Researcher: The target is a SnoaL-like domain-containing protein from Actinomycetes: MTAATREVFERYHACWEARDPDRIAELHTADSVFHLHSGQAPVRGRAAVREAAAGMFALVPDLAFTFVSLRTGEDFWVVQWKLTGTSVSGAAVDVDLADFVVVENGAVKEKHSYVDGMAMQAALASPEAAGAETH

The starting design is an 81-residue minibinder: SEEAAAYGILLQAYEQYLQSLRRQAARRLSPEQRRRADEKREEELRRGREYLRENRDKVSLAEVRRRFYEFTEEYVEFLNQ

Backbone model:
């Protein structure tokens, strides 16, 4: 059970490392929910998941995940990352990310991402504000 | 346990999210409304901690997350009054 969940996690994250929105969406259920908890509404369905992932890669083309921790259960995982990159505006991205993911039949049913929305906005401000990246 | 650590991470994310919502609302709130929003946030944090303490051995992590989301929605409604 936990080993199966870890296998789903590894396949799913490999798609994010490959920056492949189509493959990411294929690993979600048809009615999947993706919710970035930073004041935004959730999106529903594979098409919306694909668009959300594609948008993130478009904004931060070198988006990268540095592993911090993984906890797995029978039908969920909770993973912590450091999310880094440089936005298309030149601003540094350097924020903590936690994902809570619900798995159903080997696919992602729900993905709830928690990021410090104010830190993310500060990281994506003008190049003059890039001084915040030294924190 | 691995599951116990997961509940801790979820609680931390819930607390940080409530704080982020409060901070994002700040510009549209009067000083008095900010004080009430801080009091309400503390109330919702206590509800979350109490719920987790009483239920972590009785319900799934996904159910705890859904309940925390319900508490968060109540806070959002409060902030938008």

Where do they meet?

Modeller: Mostly on the target's strands, where Phe76, Val78 and Phe100 offer hydrophobic surface alongside Arg71, His112 and Tyr114. The binder presents its first and third helices. All structures and binding effects here are computed, not measured.

Researcher: With Ile9→Ser in the first helix, would the binder hold the target more firmly?

Modeller: No, far less firmly, the predictions say. Ile9 rests against target Val78 and Gln80, and with serine no reliable pose emerges. A small polar group probably cannot replace that packing.

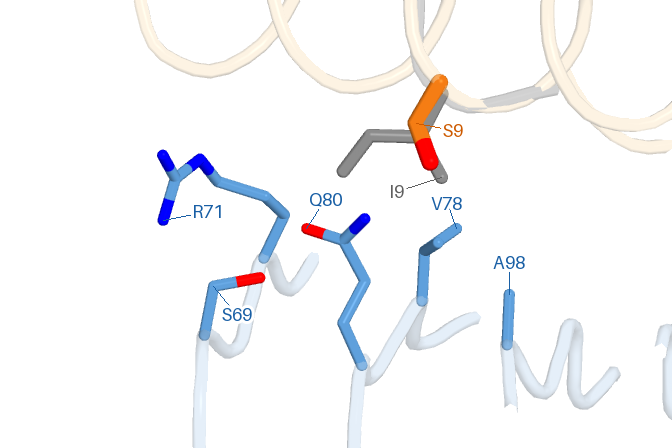
Ile9→Ser is laid onto the earlier pose, with the old side chain gray, the new one orange, and target residues including Val78 and Gln80 blue. These views use one predicted model apiece and draw its polar contacts as dashes; some don't hold up in repeat predictions, and the text doesn't count them.

Researcher: Is Glu44→Leu beneficial, detrimental or neutral?

Modeller: Neutral in the predictions, so it is not kept. Neither side chain at this second-helix position makes lasting contact with the target.

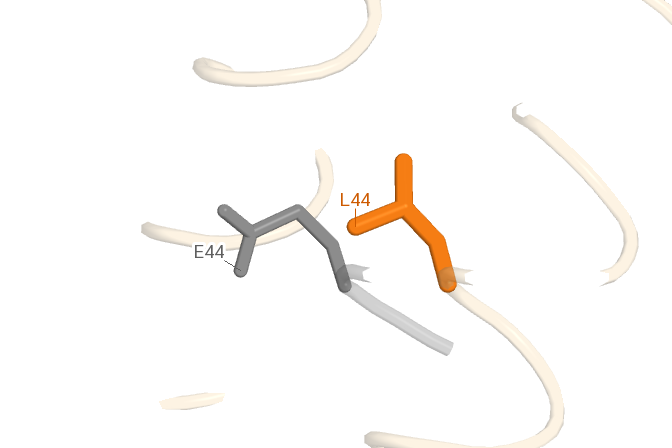
Glu44→Leu has no target residue near enough to draw.

Researcher: Would Arg23→Glu with Gln24→Met mature affinity?

Modeller: No, predicted affinity erodes sharply. In the first helix, Arg23 lies against target Met118, while Gln24 grazes target Ser38 and Gly39. The candidate cannot be placed with confidence, and neither replacement can be blamed alone.

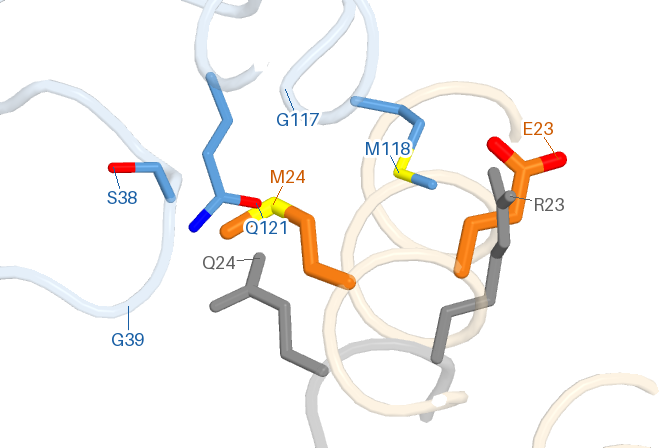
Arg23→Glu and Gln24→Met appear with target Ser38, Gly39 and Met118.

Researcher: Does binding survive Glu2→Arg with Ala5→Tyr intact?

Modeller: No, it is predicted to weaken greatly. Both original residues, early in the first helix, touch target Arg71, and the candidate has no dependable pose. Added positive charge or bulk could be responsible.

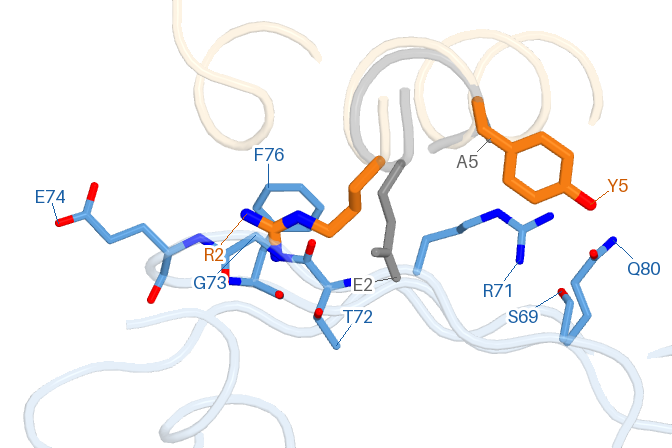
Glu2→Arg and Ala5→Tyr are laid onto the earlier pose beside target Arg71.

Researcher: Would Glu2→Arg alone give a firmer hold?

Modeller: No, a much looser one is expected. The pose again becomes uncertain, even without the tyrosine. Repulsion from target Arg71 is a plausible cause.

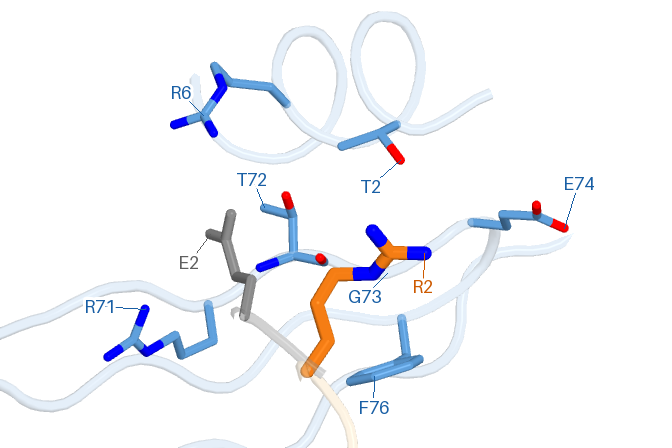
Glu2→Arg appears with target Arg6, Arg71 and Thr72.

Researcher: Which label fits Tyr17→Phe with Tyr69→Ile?

Modeller: Detrimental, as modelled, and the binder sits differently. Its residue 17 leaves target His37 and Ser38 for Val78, Ala98, Asp99, Phe100 and Tyr114. Its residue 69, in the third helix, trades target His35 and His37 for His112. The two effects cannot be separated.

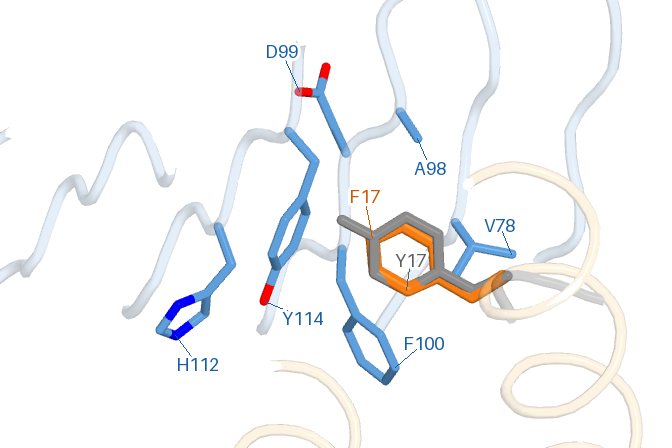
Tyr17→Phe appears near target Phe100 and Tyr114, with the old binder laid onto the new pose.

Researcher: Is Tyr69→Val an affinity-maturing replacement?

Modeller: No, computed affinity falls steeply, with no convincing pose. Valine is probably too short to reproduce the tyrosine ring's contact with target His35 and His37.

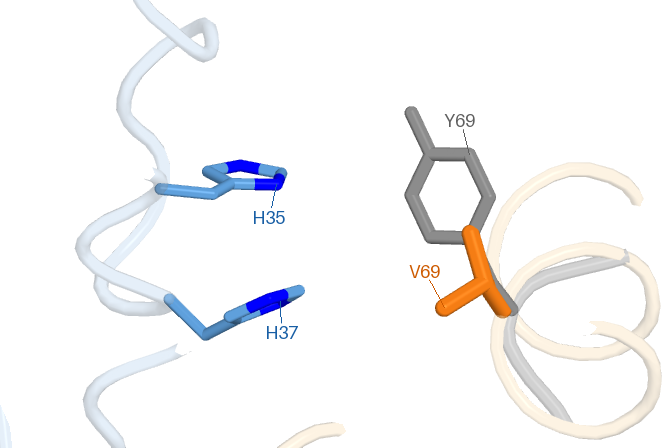
Tyr69→Val is laid onto the earlier pose beside target His35 and His37.

Researcher: Does binding withstand Arg23→Gln with Leu61→Phe?

Modeller: Yes, and it is predicted to improve, so both enter the running best. Binder residue 23 gives up target Met118. In the third helix, Leu61 touches only target Phe76, whereas phenylalanine also reaches Val78 and Phe100. That wider hydrophobic coverage may explain the gain, though neither replacement is isolated.

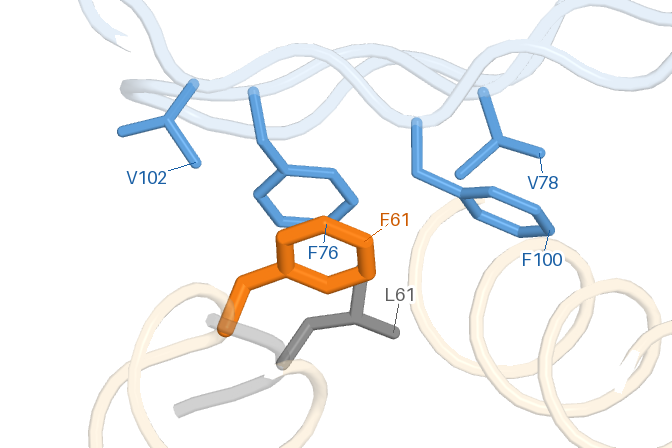
Leu61→Phe appears with target Phe76, Val78 and Phe100.

Researcher: Would Ile9→Lys with Phe61→Ala tighten that design's grip?

Modeller: No, the modelled grip is far weaker, and no trustworthy pose remains. Both original side chains cover target Val78 and Phe100. Charging one and truncating the other probably dismantles their shared hydrophobic contact.

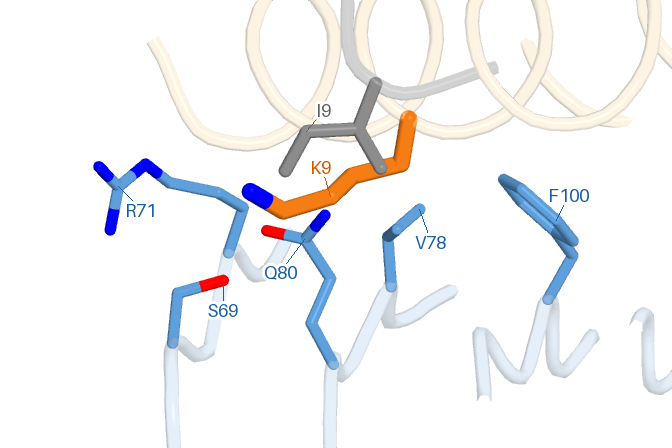
Ile9→Lys is laid onto the earlier pose near target Val78, Gln80 and Phe100.

Researcher: How would you label Ala6→Val?

Modeller: Detrimental, by prediction. This first-helix position keeps target Phe76 and Val78 and adds Arg71. Binder Glu2 gains a salt bridge to that arginine and binder Phe61 reaches target Val102, but binder Glu3 loses target Phe76. The contacts do not readily explain the decline; valine may be too bulky here.

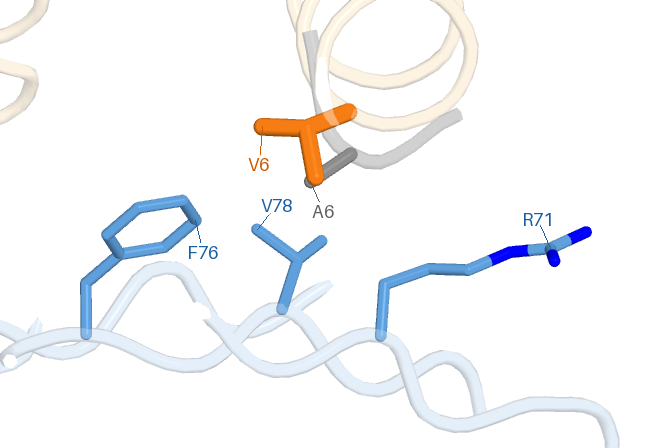
Ala6→Val appears with target Arg71, Phe76 and Val78.

Researcher: Does Glu2→Asp with Phe61→Trp count as affinity maturation?

Modeller: No, predicted affinity drops heavily. Binder residue 2 exchanges packing against target Arg71 and Thr72 for a salt bridge to Arg71. Tryptophan keeps target Phe76 and Phe100 but loses Val78, while binder Arg65 gains target Phe100. The larger ring may fit poorly, but aspartate could also contribute.

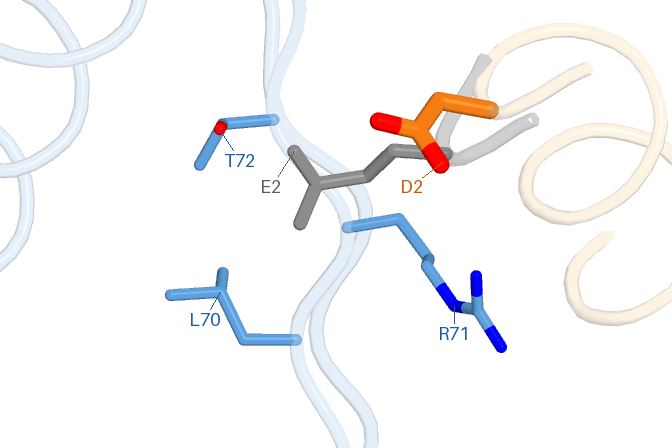
Glu2→Asp appears with target Leu70, Arg71 and Thr72.

Researcher: Is binding intact after Phe61→Val?

Modeller: No, it weakens in the model. Valine retains target Phe76 and Phe100 but misses Val78, presumably for lack of reach. Elsewhere, binder Tyr69 loses target His35 and His37, binder Arg65 shifts its packing from target His112 to Glu110, and binder Ala6 meets target Arg71.

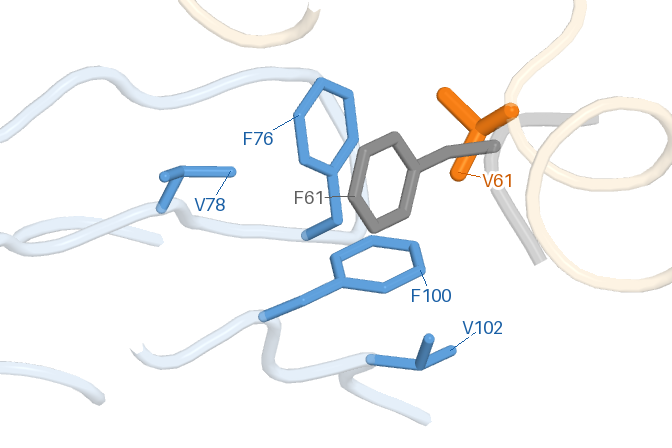
Phe61→Val appears with target Phe76, Val78 and Phe100.

Researcher: Would the binder hold more firmly with Phe61→Met and Arg65→Asp?

Modeller: No, far less firmly, as computed. Methionine also misses target Val78. One helical turn along, aspartate keeps arginine's packing and hydrogen bonding with target His112 and adds a hydrogen bond to Tyr114, but loses the salt bridge to target Glu110. Lost packing and neighbouring negative charges could both matter.

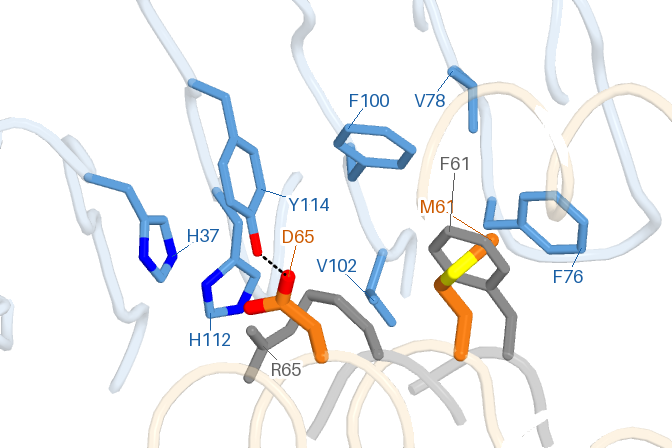
Phe61→Met and Arg65→Asp appear with target Phe76, Phe100, His112 and Tyr114.

Researcher: Is Ile9→Tyr helpful, harmful or neutral?

Modeller: Very harmful to predicted binding. Tyrosine keeps target Val78 and Gln80 and hydrogen-bonds to Arg71, but loses Phe100. The polar bond seems a poor substitute for isoleucine's fit.

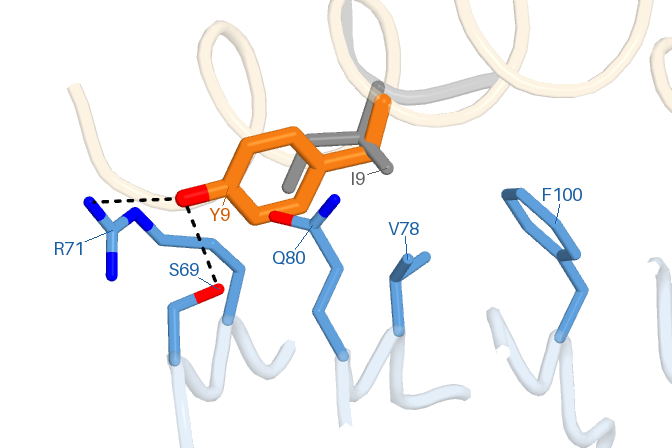
Ile9→Tyr appears with target Arg71, Val78, Gln80 and Phe100.

Researcher: Would Ile9→Met mature affinity?

Modeller: No, it erodes modelled affinity. Methionine likewise trades target Phe100 for Arg71, keeping Val78 and Gln80. Being hydrophobic is apparently not enough here, and isoleucine's branched shape may matter.

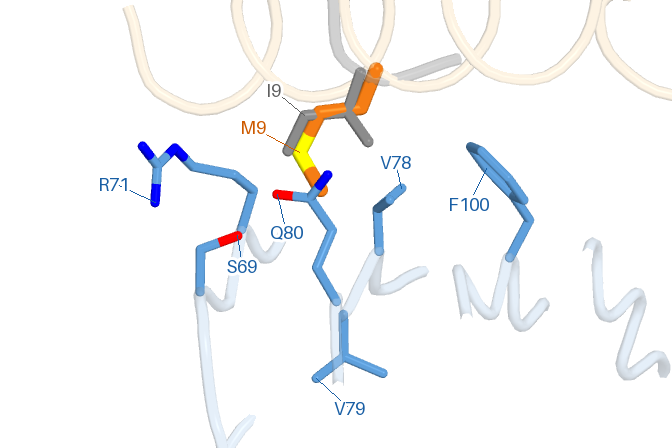
Ile9→Met appears with target Arg71, Val78, Gln80 and Phe100.

Researcher: Does binding come through Leu10→Val intact?

Modeller: No, a large loss is predicted. This first-helix position keeps target Phe100 and adds Val78. Binder Glu2 and Ala6 gain interactions with target Arg71, as does binder Arg65 with target Glu110. These contacts leave the loss unexplained.

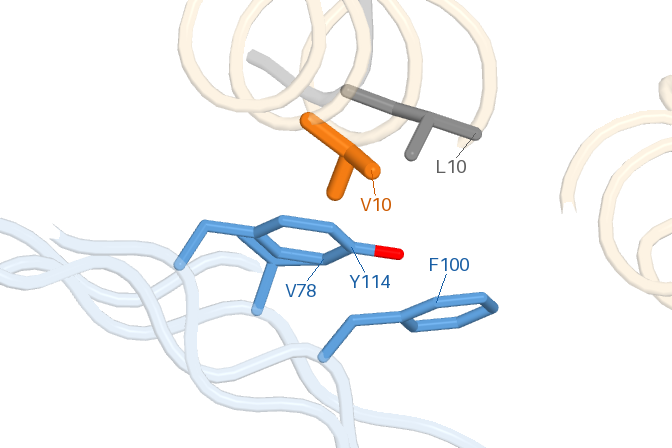
Leu10→Val appears with target Val78, Phe100 and Tyr114.

Researcher: Would Arg65→Leu make the hold firmer?

Modeller: Yes, far firmer by prediction, and it joins the running best. Leucine gives up the salt bridge to target Glu110 and the hydrogen bond to His112, but still lies against His112 and adds Phe100. Binder Arg66 takes over the salt bridge. A nonpolar side chain probably suits this aromatic surface better than a charged one.

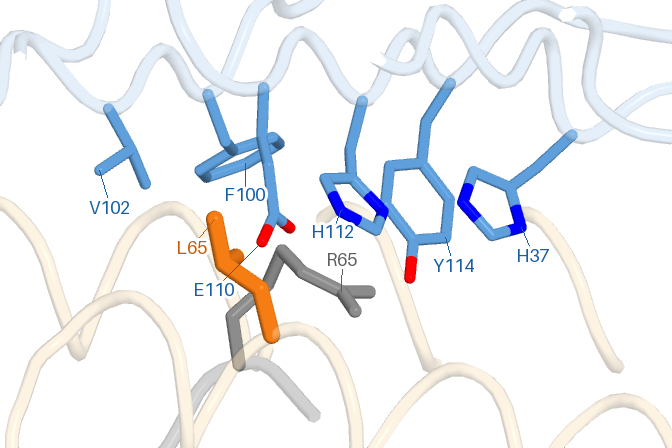
Arg65→Leu appears with target Phe100, Glu110 and His112.

Researcher: What label does Phe61→Tyr get?

Modeller: Detrimental, in the predictions. The ring keeps target Phe76 and Phe100 but swaps Val78 for Val102. Its added hydroxyl may be awkward to accommodate among these nonpolar groups.

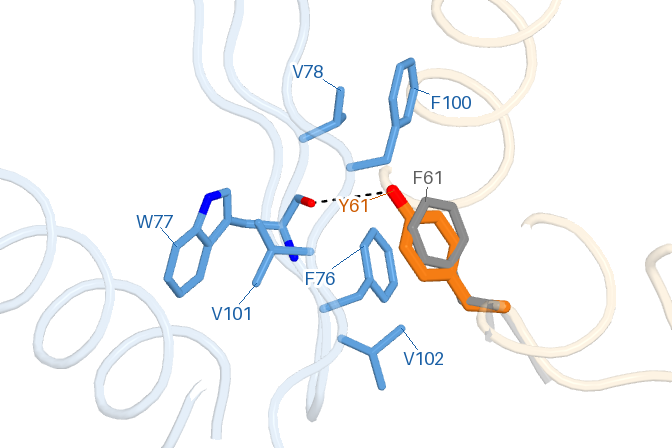
Phe61→Tyr appears with target Phe76, Val78, Phe100 and Val102.

Researcher: Is Tyr17→Arg affinity-maturing?

Modeller: Yes, predicted affinity rises, and the replacement is kept. Arginine retains target Ser38 and Tyr114, while losing His37 and a hydrogen bond to the Gly39 backbone. Earlier in the first helix, Glu2 gains a salt bridge to target Arg6 and a hydrogen bond to target Thr72, and binder Glu3 reaches target Gly73. Binder Leu10 loses target Tyr114, and binder Arg66 its salt bridge. The benefit may therefore be indirect, through how the helix settles.

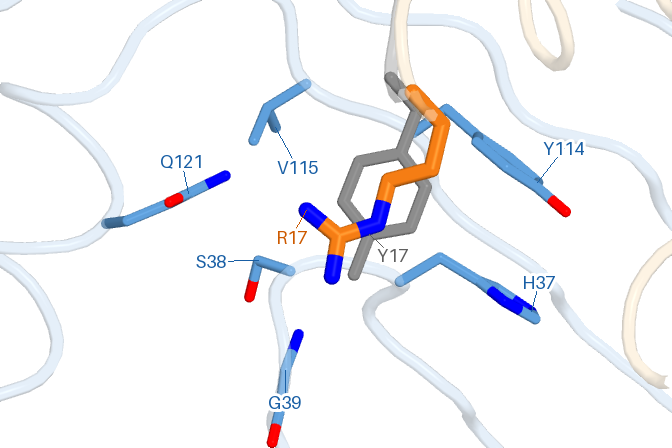
Tyr17→Arg appears with target His37, Ser38, Gly39 and Tyr114.

Researcher: Which design is best overall?

Modeller: The one carrying Tyr17→Arg, Arg23→Gln, Leu61→Phe and Arg65→Leu. It has a confidently modelled interface and is predicted to bind far better than the start: SEEAAAYGILLQAYEQRLQSLRQQAARRLSPEQRRRADEKREEELRRGREYLRENRDKVSFAEVLRRFYEFTEEYVEFLNQ

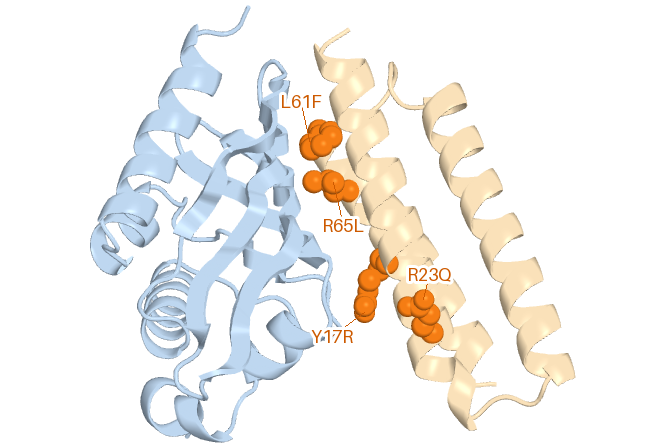
The final complex shows the target in pale blue and the binder in pale orange, with side chains that differ from the start as orange spheres.

Researcher: What does this target want from a binder?

Modeller: The predictions favor closely fitted hydrophobic side chains over target Phe76, Val78 and Phe100. The binder's first helix supplies small Ala6, branched Ile9 and Leu10, and its third supplies aromatic Phe61 and nonpolar Leu65. Around that core, they favor binder Glu2 near target Arg6 and Arg71, binder Arg17 against target Ser38 and Tyr114, and binder Tyr69 against target His35 and His37.

On the binder, they argue against arginine at position 2, valine at 6, 10, 61 or 69, polar or longer side chains at 9, and tyrosine at 61. They also discourage trading core packing for a hydrogen bond or salt bridge, since several candidates gain one and are still predicted to bind more weakly.